# Designing a minibinder for a bacterial YdhG-like domain-containing protein

Target sequence: MRTIETYGQFHEILIDATPPVQDLAFELRTLIQEVYPDVVEVPWPRQRITGFGIGPKKMSEHFCYIAVHRHHINLGFNHGGCLDDPTGLLGGEGKKFRHIKLATPDDIDHGALRQLLEIALYERRAALS

Starting binder: RKEFANIRLSSDPDEWTDDDSSIAVMIAFILVDEEGVEELERASLAERAAAVLRFLRRVRREQ

Computed backbone of the complex, before any changes:
């Protein structure tokens, strides 16, 4: 994984989160890296987010992001409207602004979440080829 | 941009739901990545919220 710290460091996005949410953020970051070991991460701590992509550009090259709140995380999908969602994990209004709300490690279905991350990654690879 | 024309967010960001906040994040990505609004890179949450609301007003006017 390559982290571009132009806006700051990953741990800084956790400053207002409870310890369980901090642990969850690290777990999700690890899962994303397992799905795509060469992923480019761009933390944006002032916005309490970190984005993940094929490259550094936040919209054109990113396929997901972690938004950290005090008591939960939203795992967002930059191009969620373009994704097949076979297990129905994506929340949010309409088909365009898609995210998954996670509050505890028990909310992580690793198999289903890995599948969705792979779908999002391959959508972005296809769009950029 | 047309996909945002029907989006309505409260003028008070403290009233934003998680769905509203996800919309705001996506708009912030567009502003930085597609419109080159570089000052947003180091903006506070309040400054981002103001920029997001200006973007939505602009998109509605352009419809």

All structures and binding effects here are computed, and none has been tested by experiment.

## Glu41Leu and Arg42Tyr

Does this pair help, hurt, or make no difference?

Prediction: It hurts. Binder Leu41 keeps glutamate's contact with target Tyr7 and adds packing against Trp44. Both positions retain their backbone hydrogen bonds, to target Trp44 and Arg46. These contacts do not explain the decline, and the starting design remains the running best.

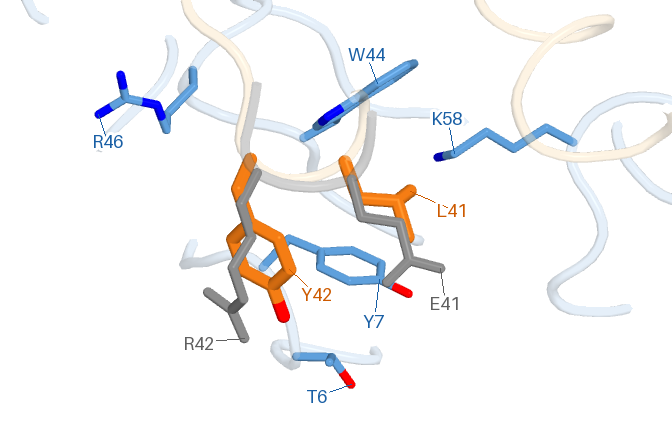
Glu41Leu and Arg42Tyr near target Tyr7, Trp44 and Arg46, with old side chains gray, new ones orange and target residues blue. The close-ups each come from a single predicted structure, whose polar contacts are dashed; some don't hold up in repeat predictions, and the text doesn't count them.

## Ala28Leu and Arg42Asn

If these replacements were adopted, would they be worth keeping?

Prediction: Yes, modeled binding improves. In the binder's second helix, Ala28 touches only target Trp44, while leucine also reaches Gln47, perhaps filling spare room. Binder Asn42 preserves the backbone bond to target Arg46. Neither replacement can be credited alone, and both enter the running best.

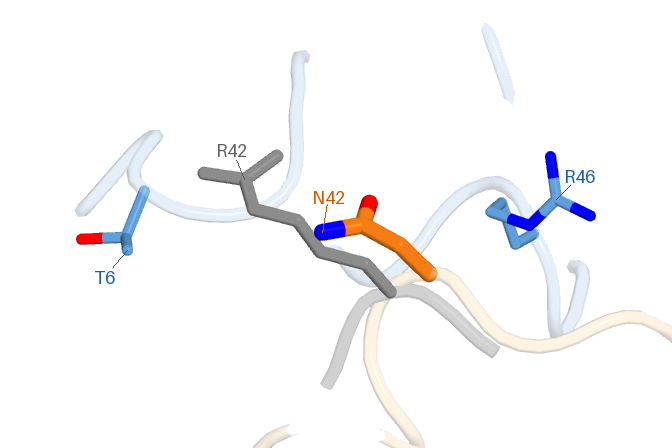
Arg42Asn beside target Thr6 and Arg46.

## Asp33Thr and Asn42Ser

Would you expect this pair to help the binder engage the target?

Prediction: No, it should greatly hinder engagement. Binder Asp33 lies against target Lys57, and binder Asn42 bonds through its backbone to target Arg46. The candidate cannot be placed reliably, so its contacts are unknown. Removing a negative charge beside lysine may contribute. Both replacements are dropped.

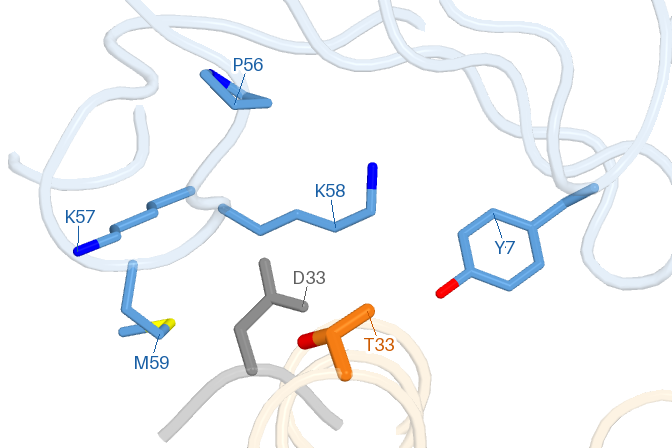
Asp33Thr near target Lys57, Lys58 and Met59.

## Phe4Tyr and Val59Ala

Which label fits: beneficial, detrimental, or neutral?

Prediction: Beneficial. Phe4, in the binder's first helix, rests on target Phe97, whereas the more polar tyrosine makes no lasting contact. Binder position 59, in the fourth helix, has no stable target partner before or after. The contacts leave the gain unexplained, but both replacements are carried forward.

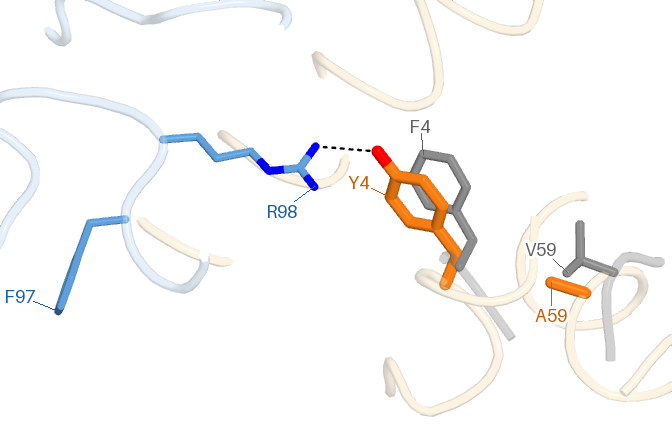
Phe4Tyr and Val59Ala with target Phe97 and Arg98.

## Leu28Ile and Arg48Leu

How would you rate this pair: helps, hurts, or neutral?

Prediction: It hurts badly. Binder Ile28 still touches target Trp44 and Gln47. In the fourth helix, however, binder Arg48 lies along target Trp44, Arg46 and Gln47, hydrogen bonding to the last two, and leucine retains only the Gln47 packing. That shrunken contact may be the cost. Neither replacement stays.

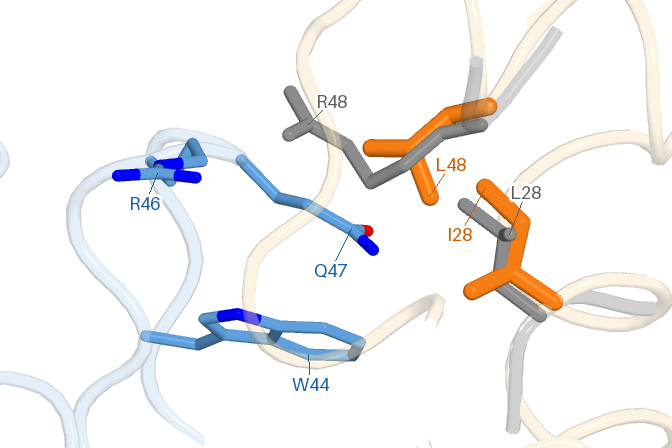
Arg48Leu and Leu28Ile beside target Trp44, Arg46 and Gln47.

## Tyr4Phe and Leu28Phe

Would these two phenylalanines be worth keeping?

Prediction: No, computed binding declines sharply. Binder Phe4 regains target Phe97, and binder Phe28 adds target Ile49 to leucine's partners. Meanwhile, binder Asp33 loses packing against target Met59 and a bond to the Ser60 backbone, though it gains one to Lys58. The larger ring at 28 may shift the helix. The running best stands.

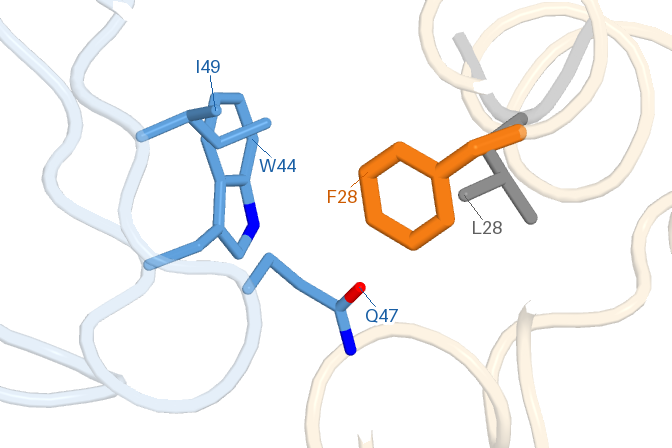
Leu28Phe among target Trp44, Gln47 and Ile49.

## Leu28Val and Glu41Asp

Should shortening these side chains help engagement?

Prediction: No, it should hinder it severely. Binder Leu28 touches target Trp44 and Gln47. Binder Glu41, in the third helix, hydrogen bonds to target Tyr7 and forms a salt bridge with Lys58. Shorter residues may fail to reach these partners, but the candidate yields no trustworthy arrangement to check and is set aside.

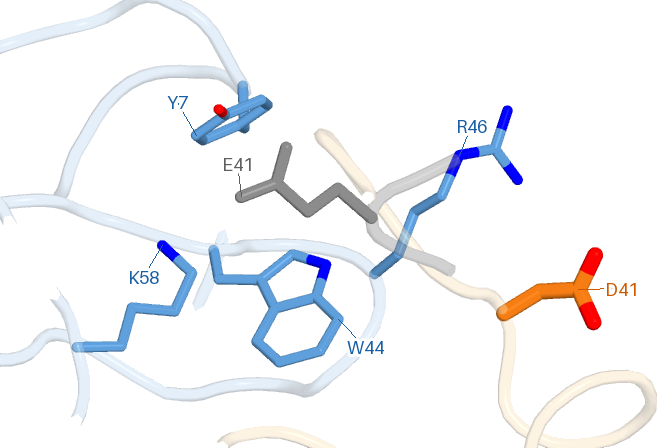
Glu41Asp laid onto the earlier design's pose, with target Tyr7, Trp44, Arg46 and Lys58.

## Phe29Gln and Ile30Glu

Is this candidate beneficial, detrimental, or neutral?

Prediction: Strongly detrimental. In the second helix, binder Phe29 nestles among target Trp44, Ile49, Lys58, Met59 and Tyr65, while binder Ile30 also covers target Met59. Polar replacements probably suit this largely hydrophobic patch poorly, although their placement is uncertain. Neither is kept.

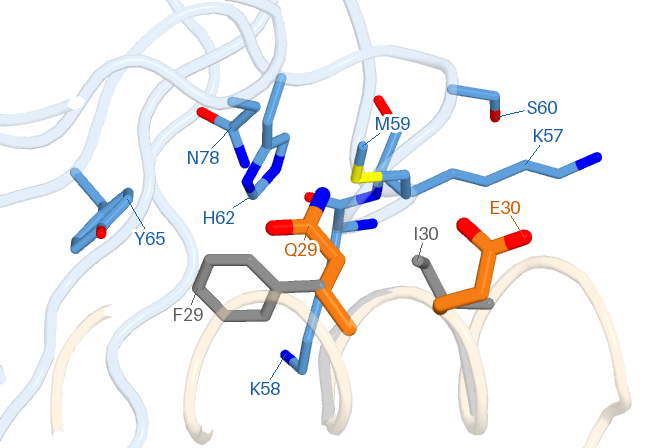
Phe29Gln and Ile30Glu laid onto the earlier design's pose, near target Lys58, Met59 and Tyr65.

## Ser22Glu and Val25Leu

Do these second-helix replacements help, hurt, or change nothing?

Prediction: They hurt. Binder Glu22 keeps serine's hydrogen bond to target His99 and adds one to Tyr65. Binder Leu25 trades target Ile49 for Gln47 and Phe97. Nearby, binder Asp18 loses its bonds to target His72 and Asn74, suggesting that added bulk displaces a useful polar anchor. The running best is unchanged.

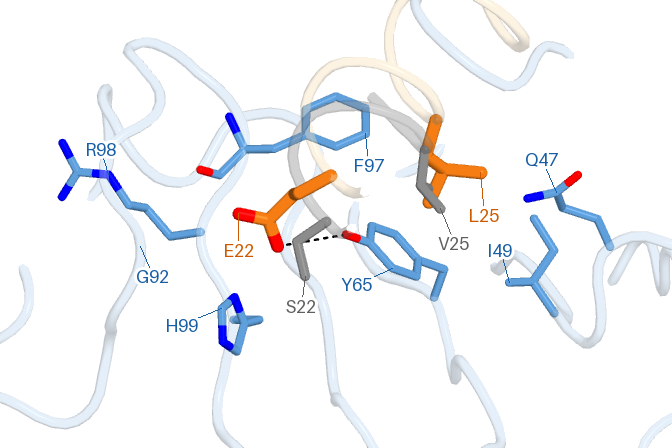
Ser22Glu and Val25Leu near target Ile49, Tyr65, Phe97 and His99.

## Asp33Glu and Arg48Trp

If adopted, would this pair earn its place?

Prediction: Yes, binding is expected to improve. Binder Glu33 keeps aspartate's hydrogen bonds to target Met59 and Ser60 and adds one to the Lys58 backbone. Its extra carbon plausibly seats the carboxylate better in this loop. Binder Trp48 gives up arginine's hydrogen bonds but lays a broad ring against target Gln47 and Ile49. Both join the running best.

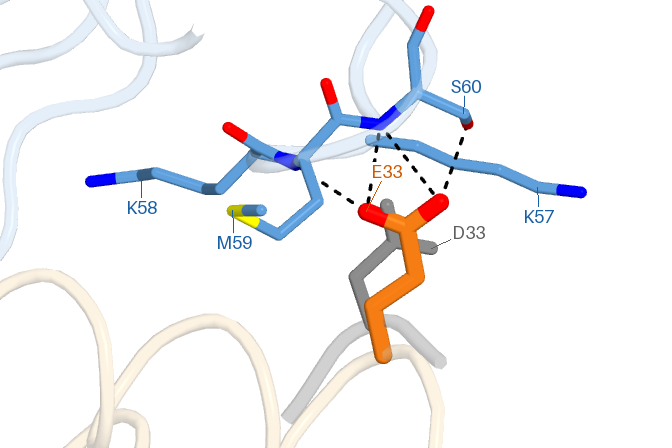
Asp33Glu beside target Lys57, Lys58, Met59 and Ser60.

## Phe29Leu and Ser44Asn

Would you expect this candidate to engage the target better?

Prediction: No, it should engage far less well. Binder Phe29 contacts target Trp44, Lys58 and Met59, whereas Ser44, in a binder loop, only grazes target Arg46. Losing the aromatic ring is the likelier cause, though no dependable model of the new complex emerges. Both replacements are discarded.

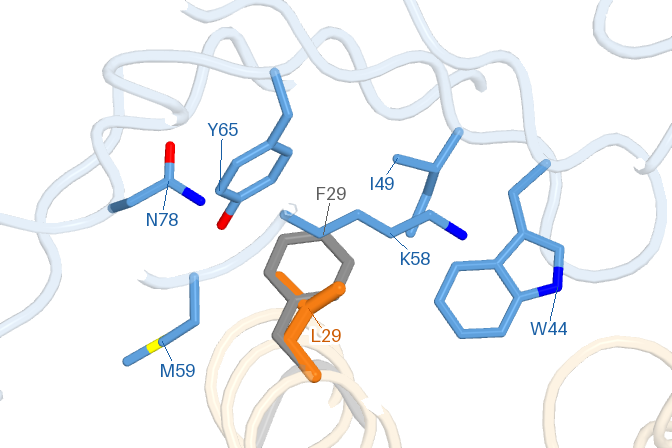
Phe29Leu among target Trp44, Lys58, Met59 and Tyr65.

## Asn42Glu and Ala43Ser

Which describes this pair: beneficial, detrimental, or neutral?

Prediction: Highly detrimental. Binder Glu42 keeps asparagine's contacts with target Tyr7 and Arg46, and binder Ser43, in the adjoining loop, adds a hydrogen bond to target Gln47. However, binder Val32 leaves target Trp44, and binder Trp48 leaves target Ile49. Lost hydrophobic packing may outweigh the polar gains. The pair is dropped.

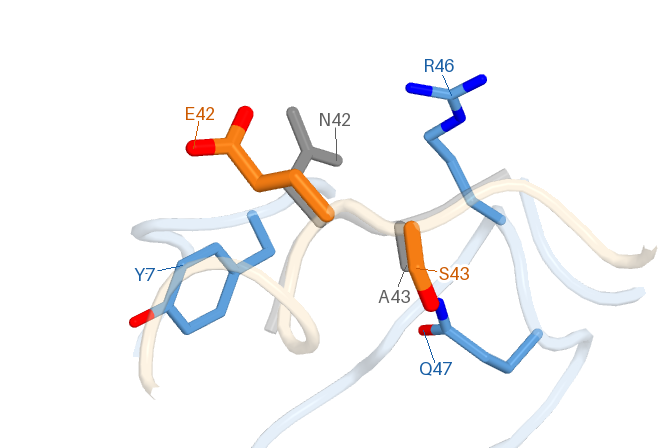
Asn42Glu and Ala43Ser with target Tyr7, Arg46 and Gln47.

## Tyr4Phe and Asn42Arg

Does restoring these starting residues help, hurt, or do neither?

Prediction: It hurts greatly. Neither ring at binder position 4 holds a target contact. Binder Arg42 keeps asparagine's contacts and adds a bond to the backbone of target Thr6, while binder Trp48 loses target Ile49. These modest changes do not clearly explain so large a decline. The running best stays.

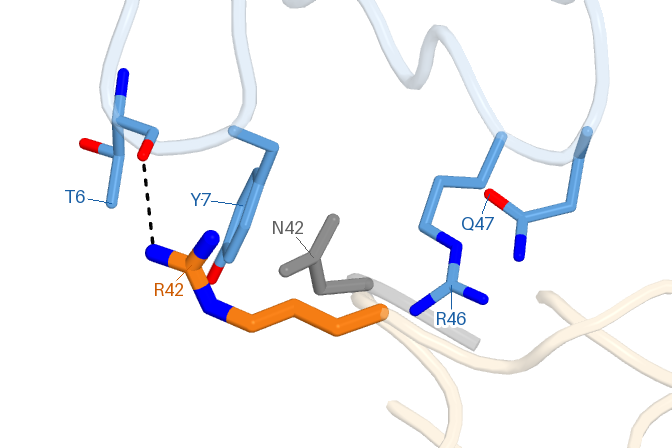
Asn42Arg near target Thr6, Tyr7 and Arg46.

## Glu3Ala and Glu41Asp

Would these replacements be worth retaining for binding?

Prediction: No, modeled binding falls steeply. Binder position 3 has no persistent partner either way. Binder Glu41 bonds to target Tyr7 and packs against it and Trp44, but aspartate merely brushes target Arg46 and Gln47. Binder Glu33 also loses its bonds to target Ser60. Both Asp41 candidates fare poorly, suggesting that reach matters here. Neither replacement is retained.

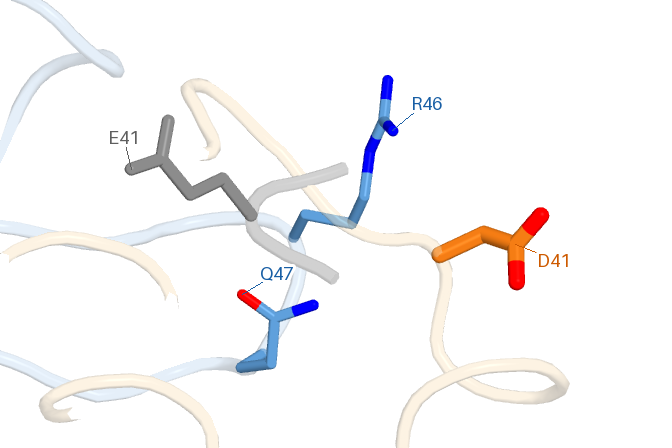
Glu41Asp near target Arg46 and Gln47, with the old binder laid onto the new pose.

## Met26Phe and Asn42Arg

Is this pair likely to aid engagement?

Prediction: No, it should be a major hindrance. Binder Phe26 keeps methionine's contact with target Phe97 and adds Met59, while binder Arg42 again reaches target Thr6. Yet binder Leu28 and Val32 both lose target Trp44, so the second helix may sit less snugly. The candidate is set aside.

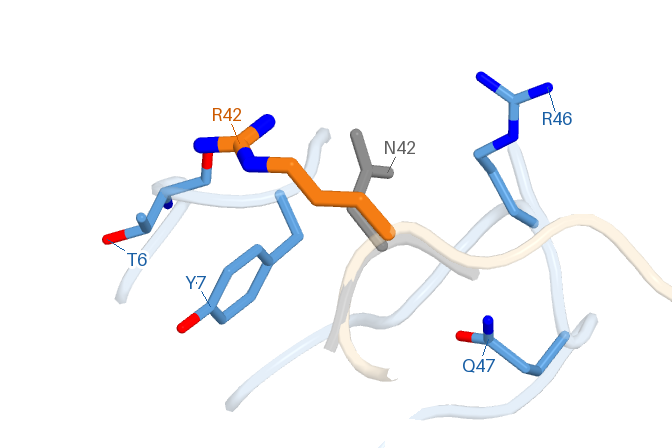
Asn42Arg with target Thr6, Tyr7, Arg46 and Gln47.

## Glu33Asp and Glu38Leu

Would you label these beneficial, detrimental, or neutral?

Prediction: Very detrimental. Binder Asp33 keeps a bond to the backbone of target Met59 but loses glutamate's bonds to Lys58 and Ser60. In the third helix, binder Glu38 only skims target Tyr7, and leucine finds no lasting partner. The shortened acid seems the likelier cause. Neither is carried forward.

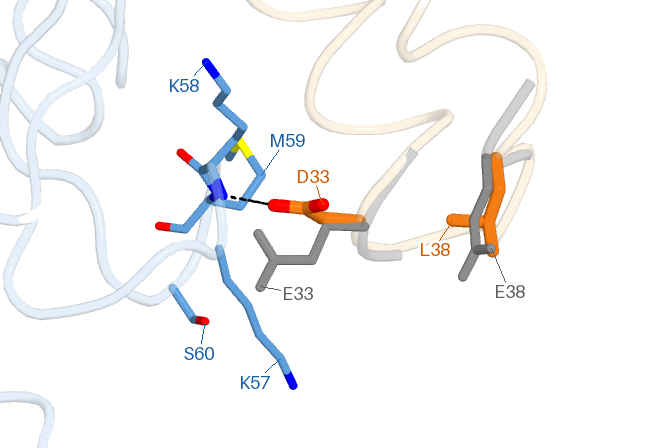
Glu33Asp and Glu38Leu with target Lys57 through Ser60.

## Glu33Asp and Asn42Arg

How does this combination rate: helpful, harmful, or neutral?

Prediction: Very harmful. Binder Arg42 preserves the contacts with target Tyr7 and Arg46. Binder Asp33 bonds to the backbones of target Lys58 and Met59 but again misses Ser60. This fits a preference for the longer acid, although every candidate restoring Arg42 also fares poorly. The running best holds.

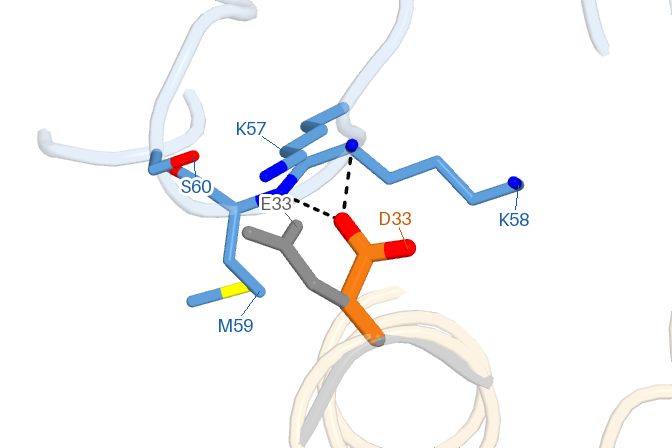
Glu33Asp beside target Lys57, Lys58, Met59 and Ser60.

## Tyr4Leu and Glu41Leu

If these leucines were adopted, should they stay?

Prediction: No, expected binding drops substantially. Binder position 4 still lacks a stable contact. Binder Leu41 packs against target Tyr7, Trp44 and Lys58 but cannot supply glutamate's hydrogen bond to Tyr7. Binder Leu28 and Val32 also lose their target packing. Either loss may contribute, and both replacements are dropped.

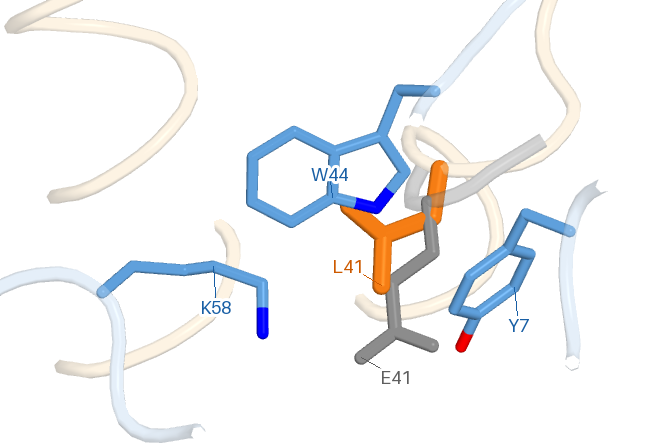
Glu41Leu near target Tyr7, Trp44 and Lys58.

## The overall best design

The best design carries Phe4Tyr, Ala28Leu, Asp33Glu, Arg42Asn, Arg48Trp and Val59Ala. It is predicted to bind far better than the start, with a confidently modeled interface.

Final binder: RKEYANIRLSSDPDEWTDDDSSIAVMILFILVEEEGVEELENASLAEWAAAVLRFLRRARREQ

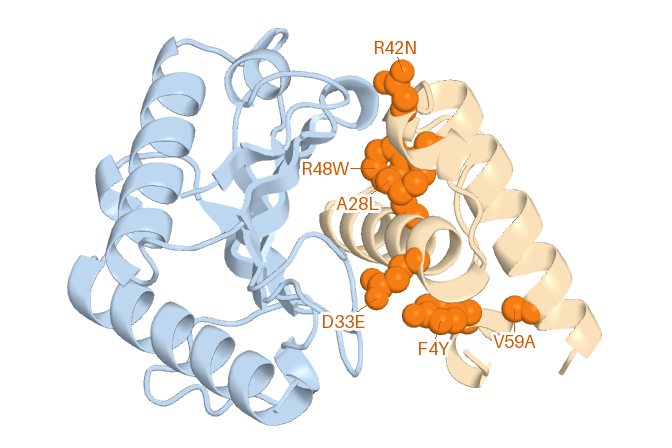
The final complex, with the target pale blue, the binder pale orange and side chains that differ from the start as orange spheres.

## What this target wants

The predictions favor a second helix with a hydrophobic middle and acidic ends. Binder Val25, Met26, Leu28, Phe29, Ile30 and Val32 cover the patch around target Trp44, Ile49, Met59, Tyr65 and Phe97. At one end, binder Asp18 engages target His72, Asn74 and Lys101, with the small binder Ser22 bonding to target His99. At the other, binder Glu33 reaches the target's Lys57 to Ser60 loop.

Beyond that helix, they favor binder Glu41 and Asn42 beside target Tyr7, and a broad side chain such as tryptophan at binder position 48 against target Gln47.

Because replacements come in pairs, individual preferences remain inferences. The predictions disfavor shortening the acids at binder positions 33 and 41, placing leucine at 41 or 48, removing the ring at 29, adding bulk at 22, 25 or 26, and putting a charge at 42. At 28, they prefer leucine to valine, isoleucine or phenylalanine. A new contact often fails to pay when established ones are lost elsewhere.